The binder covers a mostly helical surface of a DUF3788 domain-containing protein from Bacillota, where charged and hydrophobic side chains lie beside a loop at the end of the chain. The binder is a nanobody with three binding loops, CDR1 to CDR3. Every structure and outcome here is computed, and none comes from an experiment.

Target sequence: MYTSTVERFMDKNVIPTSLEIGDFLGKEAYNRLSKLETFLHDSYDLIRELKFPFGNNYGWGYKYSHKNKLLCYVFFERGSFTVTITIGKNELKKLYKELDKMIPKTKKLWENRYPCGDGGWIHYRVENDNELMDVQKLVCIKKKPKQR

Starting nanobody: QVQLQESGGGLVQPGSSLRLSCAASGFDFDLFAMHWVRQAPGKGPEWVSIIRPVYGITNYATSVKGRFSISRDNPSKTLYLQMNSLRPEDSAVYYCARRNVRGLYSSDLWEQYYRGQGTQVTVSS

Residues are numbered sequentially along each chain, without an antibody numbering scheme. All mutations are in the binder. Each variant is built on and compared with the reference, the best design so far, which is initially the starting nanobody.

Problem. Binder Ala33 in CDR1 grazes target Asp42, while Pro53 in CDR2 grazes target Met133 and Gln136. What does A33R+P53E do?

Solution. The variant ranks far worse and is dropped. It cannot be placed reliably on the target, so its contacts are unknown. Large charged side chains may fit poorly here, but neither mutation can be blamed alone.

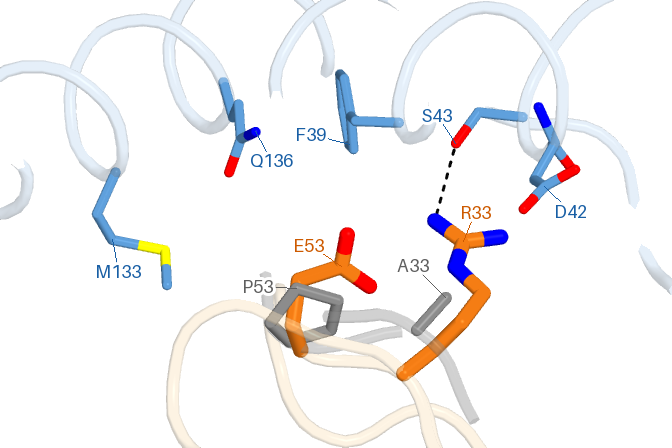
A33R+P53E, with old side chains in gray, new ones in orange, and target Phe39, Asp42, Ser43, Met133 and Gln136 in blue. These views use one predicted model apiece and draw its polar contacts as dashes; the discussion ignores those that don't recur across predictions.

Problem. Binder Asp30 in CDR1 makes only faint contact with target Met133. How does D30E fare?

Solution. It ranks about level, and the reference stays. Glu30 is just as peripheral, which probably explains why a longer acid matters little. Elsewhere, the backbone of binder Leu104 gains a hydrogen bond to target His41.

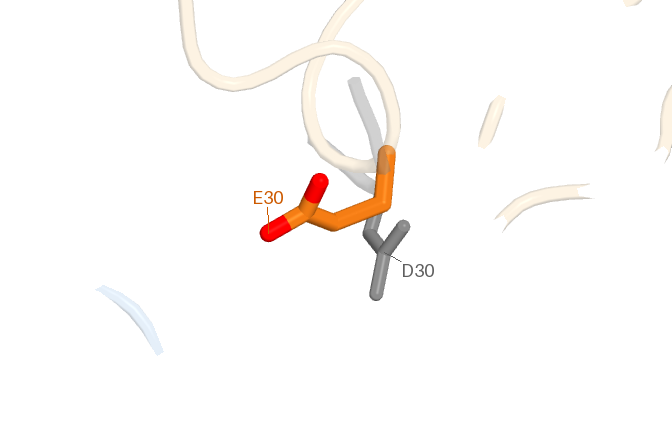
D30E, with no target residue near enough to be drawn.

Problem. In CDR1, Asp28 forms a salt bridge with target Lys35 near the like-charged target Asp129, and Phe32 rests against the same lysine. What follows from D28Y+F32L?

Solution. This variant is predicted to bind worse and is set aside. Binder Tyr28 now meets target Asp129, and Leu32 meets target Thr38. Losing both contacts with the lysine plausibly outweighs any relief of repulsion, although the mutations are not separated and binder Asn59 also loses a hydrogen bond.

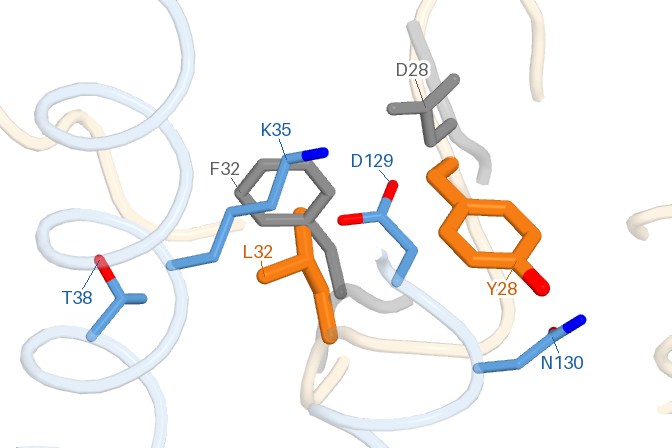
D28Y+F32L beside target Lys35, Thr38, Asp129 and Asn130.

Problem. Binder Tyr55 in CDR2 lies against target Glu98, Lys137 and Cys140. What happens when Y55F removes its hydroxyl?

Solution. The variant outperforms the reference in silico and replaces it. Phe55 keeps those neighbours and adds target Ile141. A plain aromatic ring probably suits this partly hydrophobic patch because it has no hydroxyl to pull away from water.

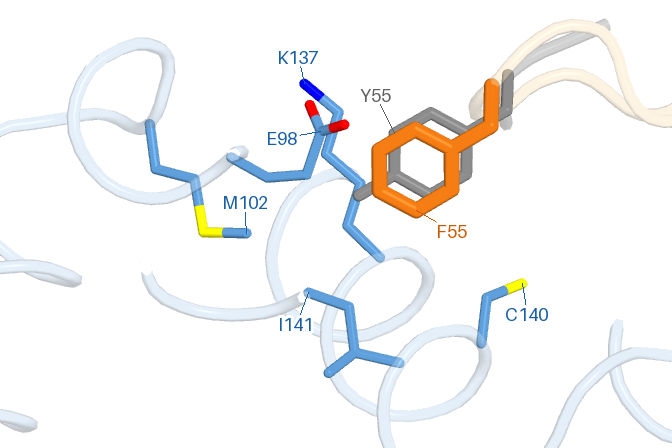
Y55F among target Glu98, Met102, Lys137, Cys140 and Ile141.

Problem. Binder Ile57 in CDR2 touches target Cys140 and Pro145. Does moving its branch point with I57L matter?

Solution. Predicted binding is essentially unchanged, so Ile57 stays. Leu57 holds on to the proline but leaves the cysteine, suggesting that the exact shape here is not critical.

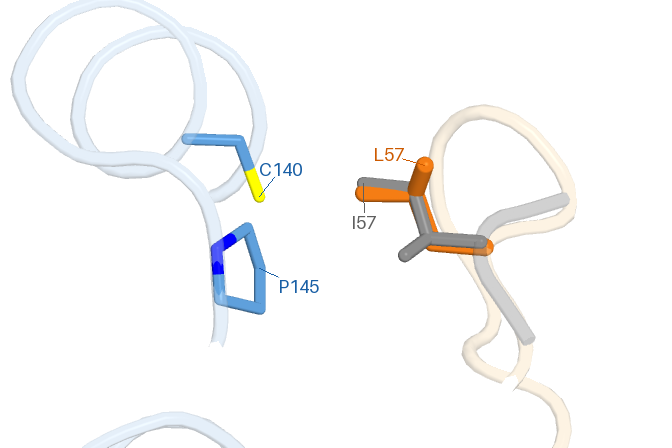
I57L next to target Cys140 and Pro145.

Problem. Binder Val101 in CDR3 sits against target Ser34. How does the longer, polar side chain of V101Q compare?

Solution. The two designs rank alike, and the mutation is not kept. Gln101 touches the same serine without gaining a hydrogen bond, so its amide seems to add little.

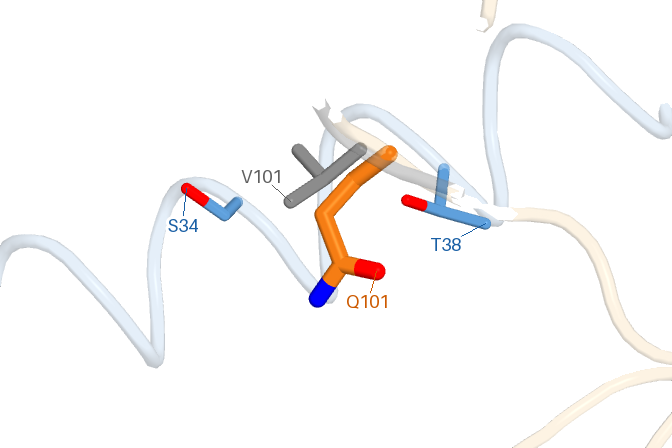
V101Q near target Ser34 and Thr38.

Problem. Binder Arg52 in CDR2 hydrogen-bonds to target Ser43 and the backbones of target Asp42 and Lys146, and leans on Ser43 and Pro145. What is the effect of R52T?

Solution. The variant is expected to be a far weaker binder and is discarded. No dependable model of the complex emerges. Threonine, short and branched, may be unable to reach the polar groups across this gap.

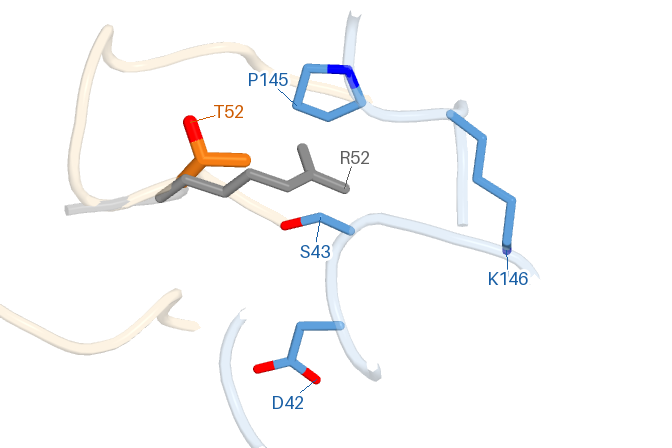
R52T with target Asp42, Ser43, Pro145 and Lys146.

Problem. Binder Asp30 skims target Met133, and binder Ile57 contacts target Cys140 and Pro145. Where does D30N+I57P rank?

Solution. It roughly ties with the reference, which stays. Asn30 remains marginal, and Pro57 only brushes target Pro145. Other contacts shift in both directions and may offset one another, so both positions appear tolerant.

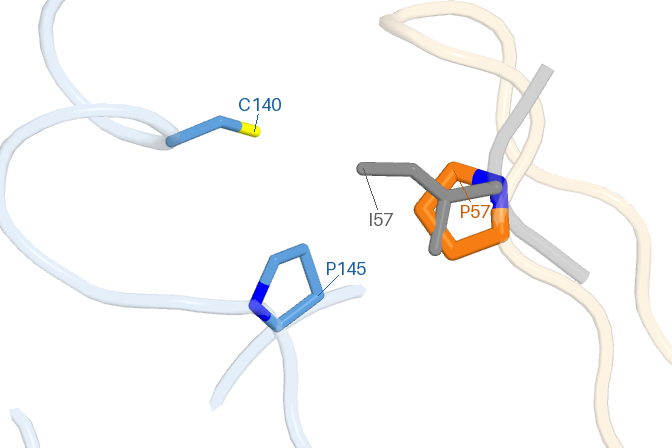
I57P beside target Cys140 and Pro145.

Problem. In the reference, binder Pro53 rests on target Phe39. What comes of placing an aromatic ring there with P53Y?

Solution. The ranking hardly moves, and Pro53 is retained. Tyr53 lies against target Met133 instead, so one hydrophobic contact may simply stand in for another.

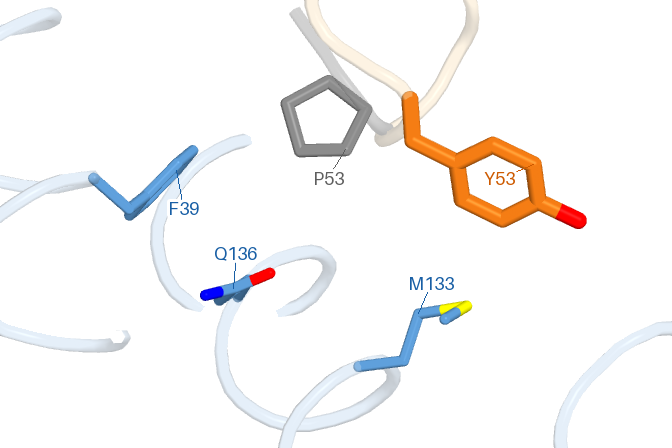
P53Y among target Phe39, Met133 and Gln136.

Problem. Binder Arg99 in CDR3 presses against target Thr38 and Asp42 and forms a salt bridge with the latter, while lying near the positive target Arg148. What does reversing its charge with R99D do?

Solution. It underperforms by a wide margin in silico and is dropped. Its position on the target is uncertain, but a likely cause is that an acid facing target Asp42 turns attraction into repulsion.

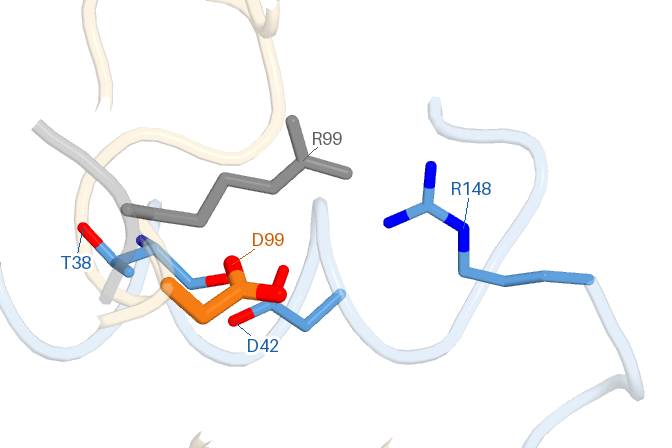
R99D laid onto the earlier design's pose, with target Thr38, Asp42 and Arg148.

Problem. Binder Arg52 offers hydrogen bonds to target Ser43 and the backbones of target Asp42 and Lys146. How does R52E fare?

Solution. Predicted binding is far worse, and the reference stands. The variant has no trustworthy binding arrangement to inspect. A carboxylate cannot donate hydrogen bonds and is probably unwelcome near target Asp42 and the backbone carbonyls.

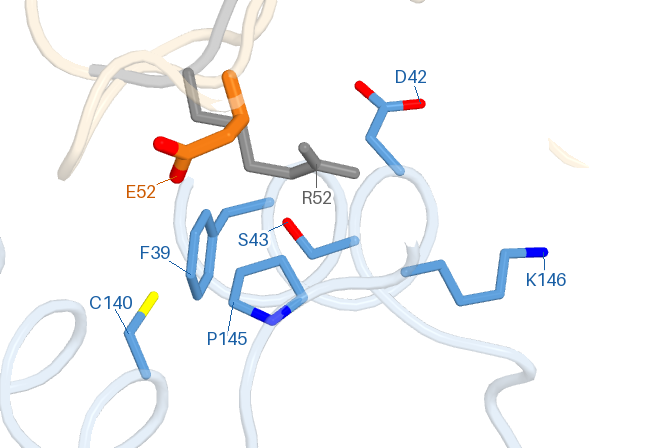
R52E with target residues including Asp42, Ser43, Pro145 and Lys146.

Problem. The same binder Arg52 spans target Asp42, Ser43, Pro145 and Lys146. What happens with the neutral amide of R52Q?

Solution. This variant ranks better and becomes the reference. Gln52 keeps the hydrogen bond to target Ser43 and the contact with Pro145, while giving up the backbone bonds. Binder Leu31 gains contact with target Leu132 and a hydrogen bond from its own backbone to target Gln136. A positive charge thus appears unnecessary at position 52. Glutamine reaches further than threonine, lacks glutamate's charge, and may let neighbouring loops settle more favorably than arginine does.

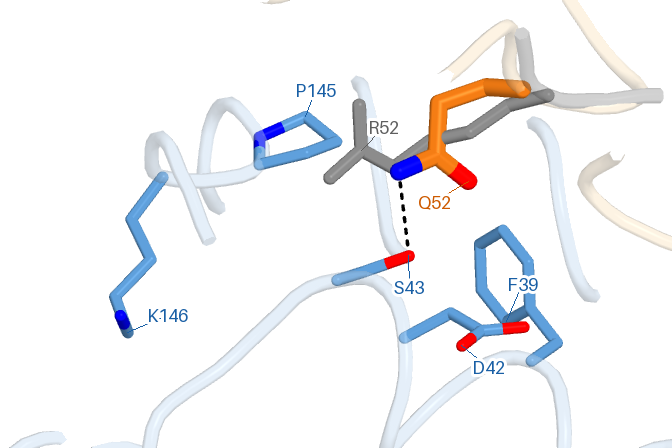
R52Q with target Phe39, Asp42, Ser43, Pro145 and Lys146.

Problem. Binder Arg99 still touches target Thr38 and pairs with target Asp42, close to target Arg148. Where does R99Q rank?

Solution. It ranks worse, so Arg99 stays. Gln99 contacts target Thr38 and Asp42 but cannot form a salt bridge. Together with R99D, this suggests that the charge pair is worth more than any repulsion from target Arg148 costs.

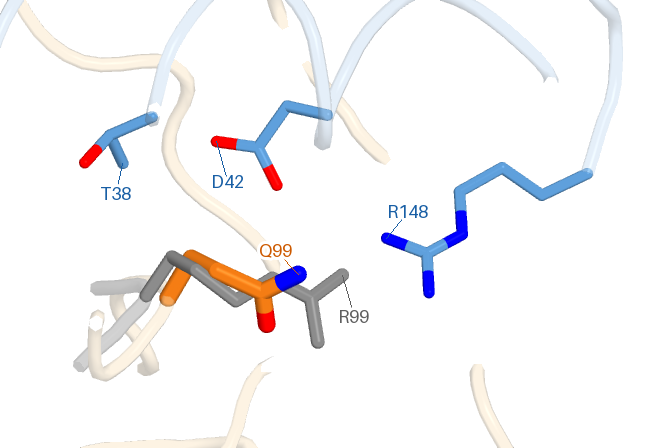
R99Q near target Thr38, Asp42 and Arg148.

Problem. Binder Asn59 in CDR2 lies against target Gln147, and Val101 in CDR3 now only grazes target Ser34 and Thr38. What does N59Y+V101P do?

Solution. The variant is expected to be a stronger binder, and both mutations are carried forward. Tyr59 stretches along target Pro145, Lys146 and Gln147 and hydrogen-bonds to the backbone of Pro145, while binder Pro101 stays at the margin. The broad contact between ring and loop is the likelier explanation, though no variant isolates it and proline could help by stiffening CDR3.

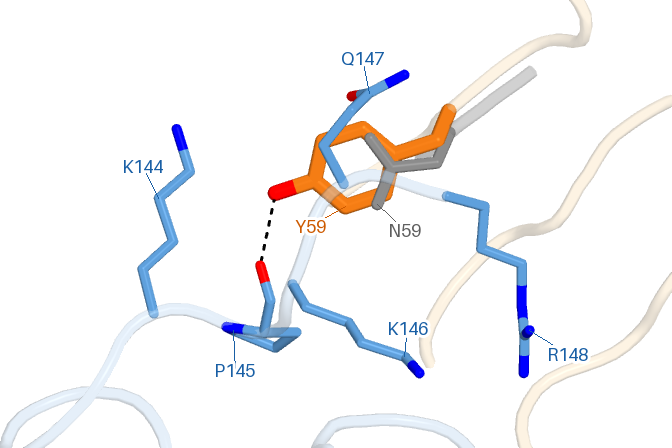
N59Y beside the target loop from Lys144 to Arg148.

Problem. In CDR2, Pro53 contacts target Phe39, and Val54 nestles among target Met133, Lys137 and Cys140. How does P53S+V54I compare?

Solution. It is predicted to bind far worse and is not kept. Ser53 only skims target Phe39 and Gln136, and Ile54 trades target Met133 for Gln136. Binder Leu31 loses its contact with target Leu132 and its hydrogen bond to Gln136. A more flexible loop, extra bulk or both may disturb the fit against this helix.

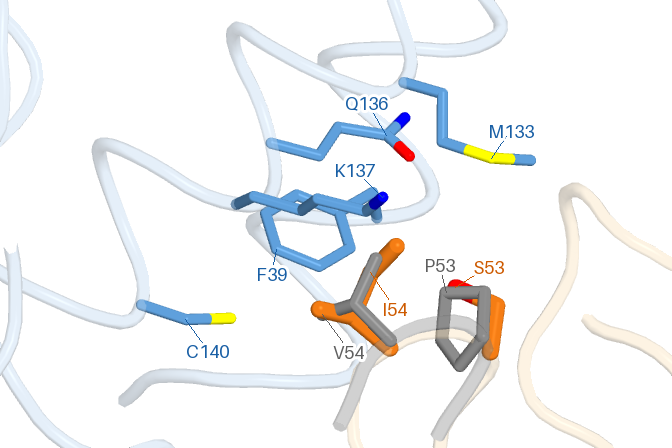
P53S+V54I among target Phe39, Met133, Gln136, Lys137 and Cys140.

Problem. Binder Leu104 in CDR3 leans on target His41. What is the effect of L104F?

Solution. The variant outperforms the reference in silico and takes its place. Phe104 touches target Thr38 as well as His41, probably because a broad ring can cover neighbouring turns of the helix.

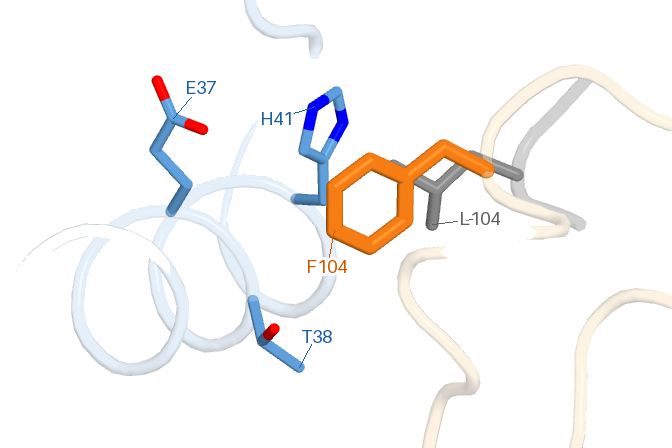
L104F next to target Glu37, Thr38 and His41.

The best design overall carries R52Q+Y55F+N59Y+V101P+L104F. It ranks far better than the start, and its interface is predicted with confidence.

Final nanobody: QVQLQESGGGLVQPGSSLRLSCAASGFDFDLFAMHWVRQAPGKGPEWVSIIQPVFGITYYATSVKGRFSISRDNPSKTLYLQMNSLRPEDSAVYYCARRNPRGFYSSDLWEQYYRGQGTQVTVSS

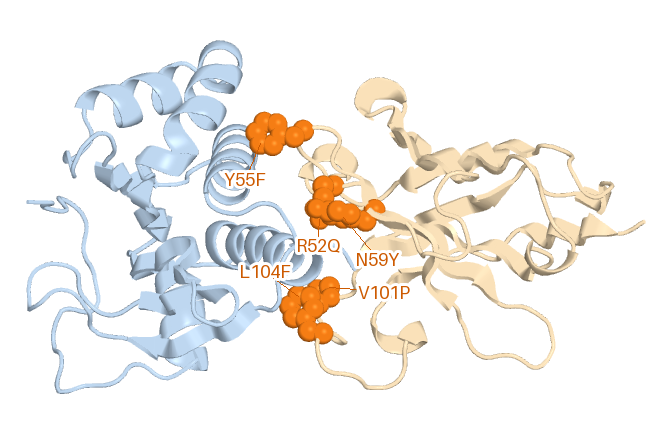
The whole final complex, with the target in pale blue, the binder in pale orange and the side chains that differ from the start as orange spheres.

Against this target, the predictions favor a polar centre surrounded by hydrophobic and aromatic contacts. At the centre, target Asp42 takes a salt bridge from binder Arg99 and a hydrogen bond from binder His35, and target Ser43 is best served by a neutral amide at binder position 52.

Around that centre, the favored binder rings are Phe55 against target Cys140 and Ile141, Phe104 across target Thr38 and His41, and Tyr59, tested only with Pro101, along the target's terminal loop. The predictions also favor keeping binder Asp28 and Phe32 at target Lys35, and binder Pro53 and Val54 at target Phe39 and Met133, though that evidence comes from paired mutations. Binder positions 30, 57 and 101 appear tolerant.

The changes to avoid in the binder, as modelled, are an acid at 52 or 99, threonine at 52, loss of the positive charge at 99, and the combinations A33R+P53E, D28Y+F32L and P53S+V54I.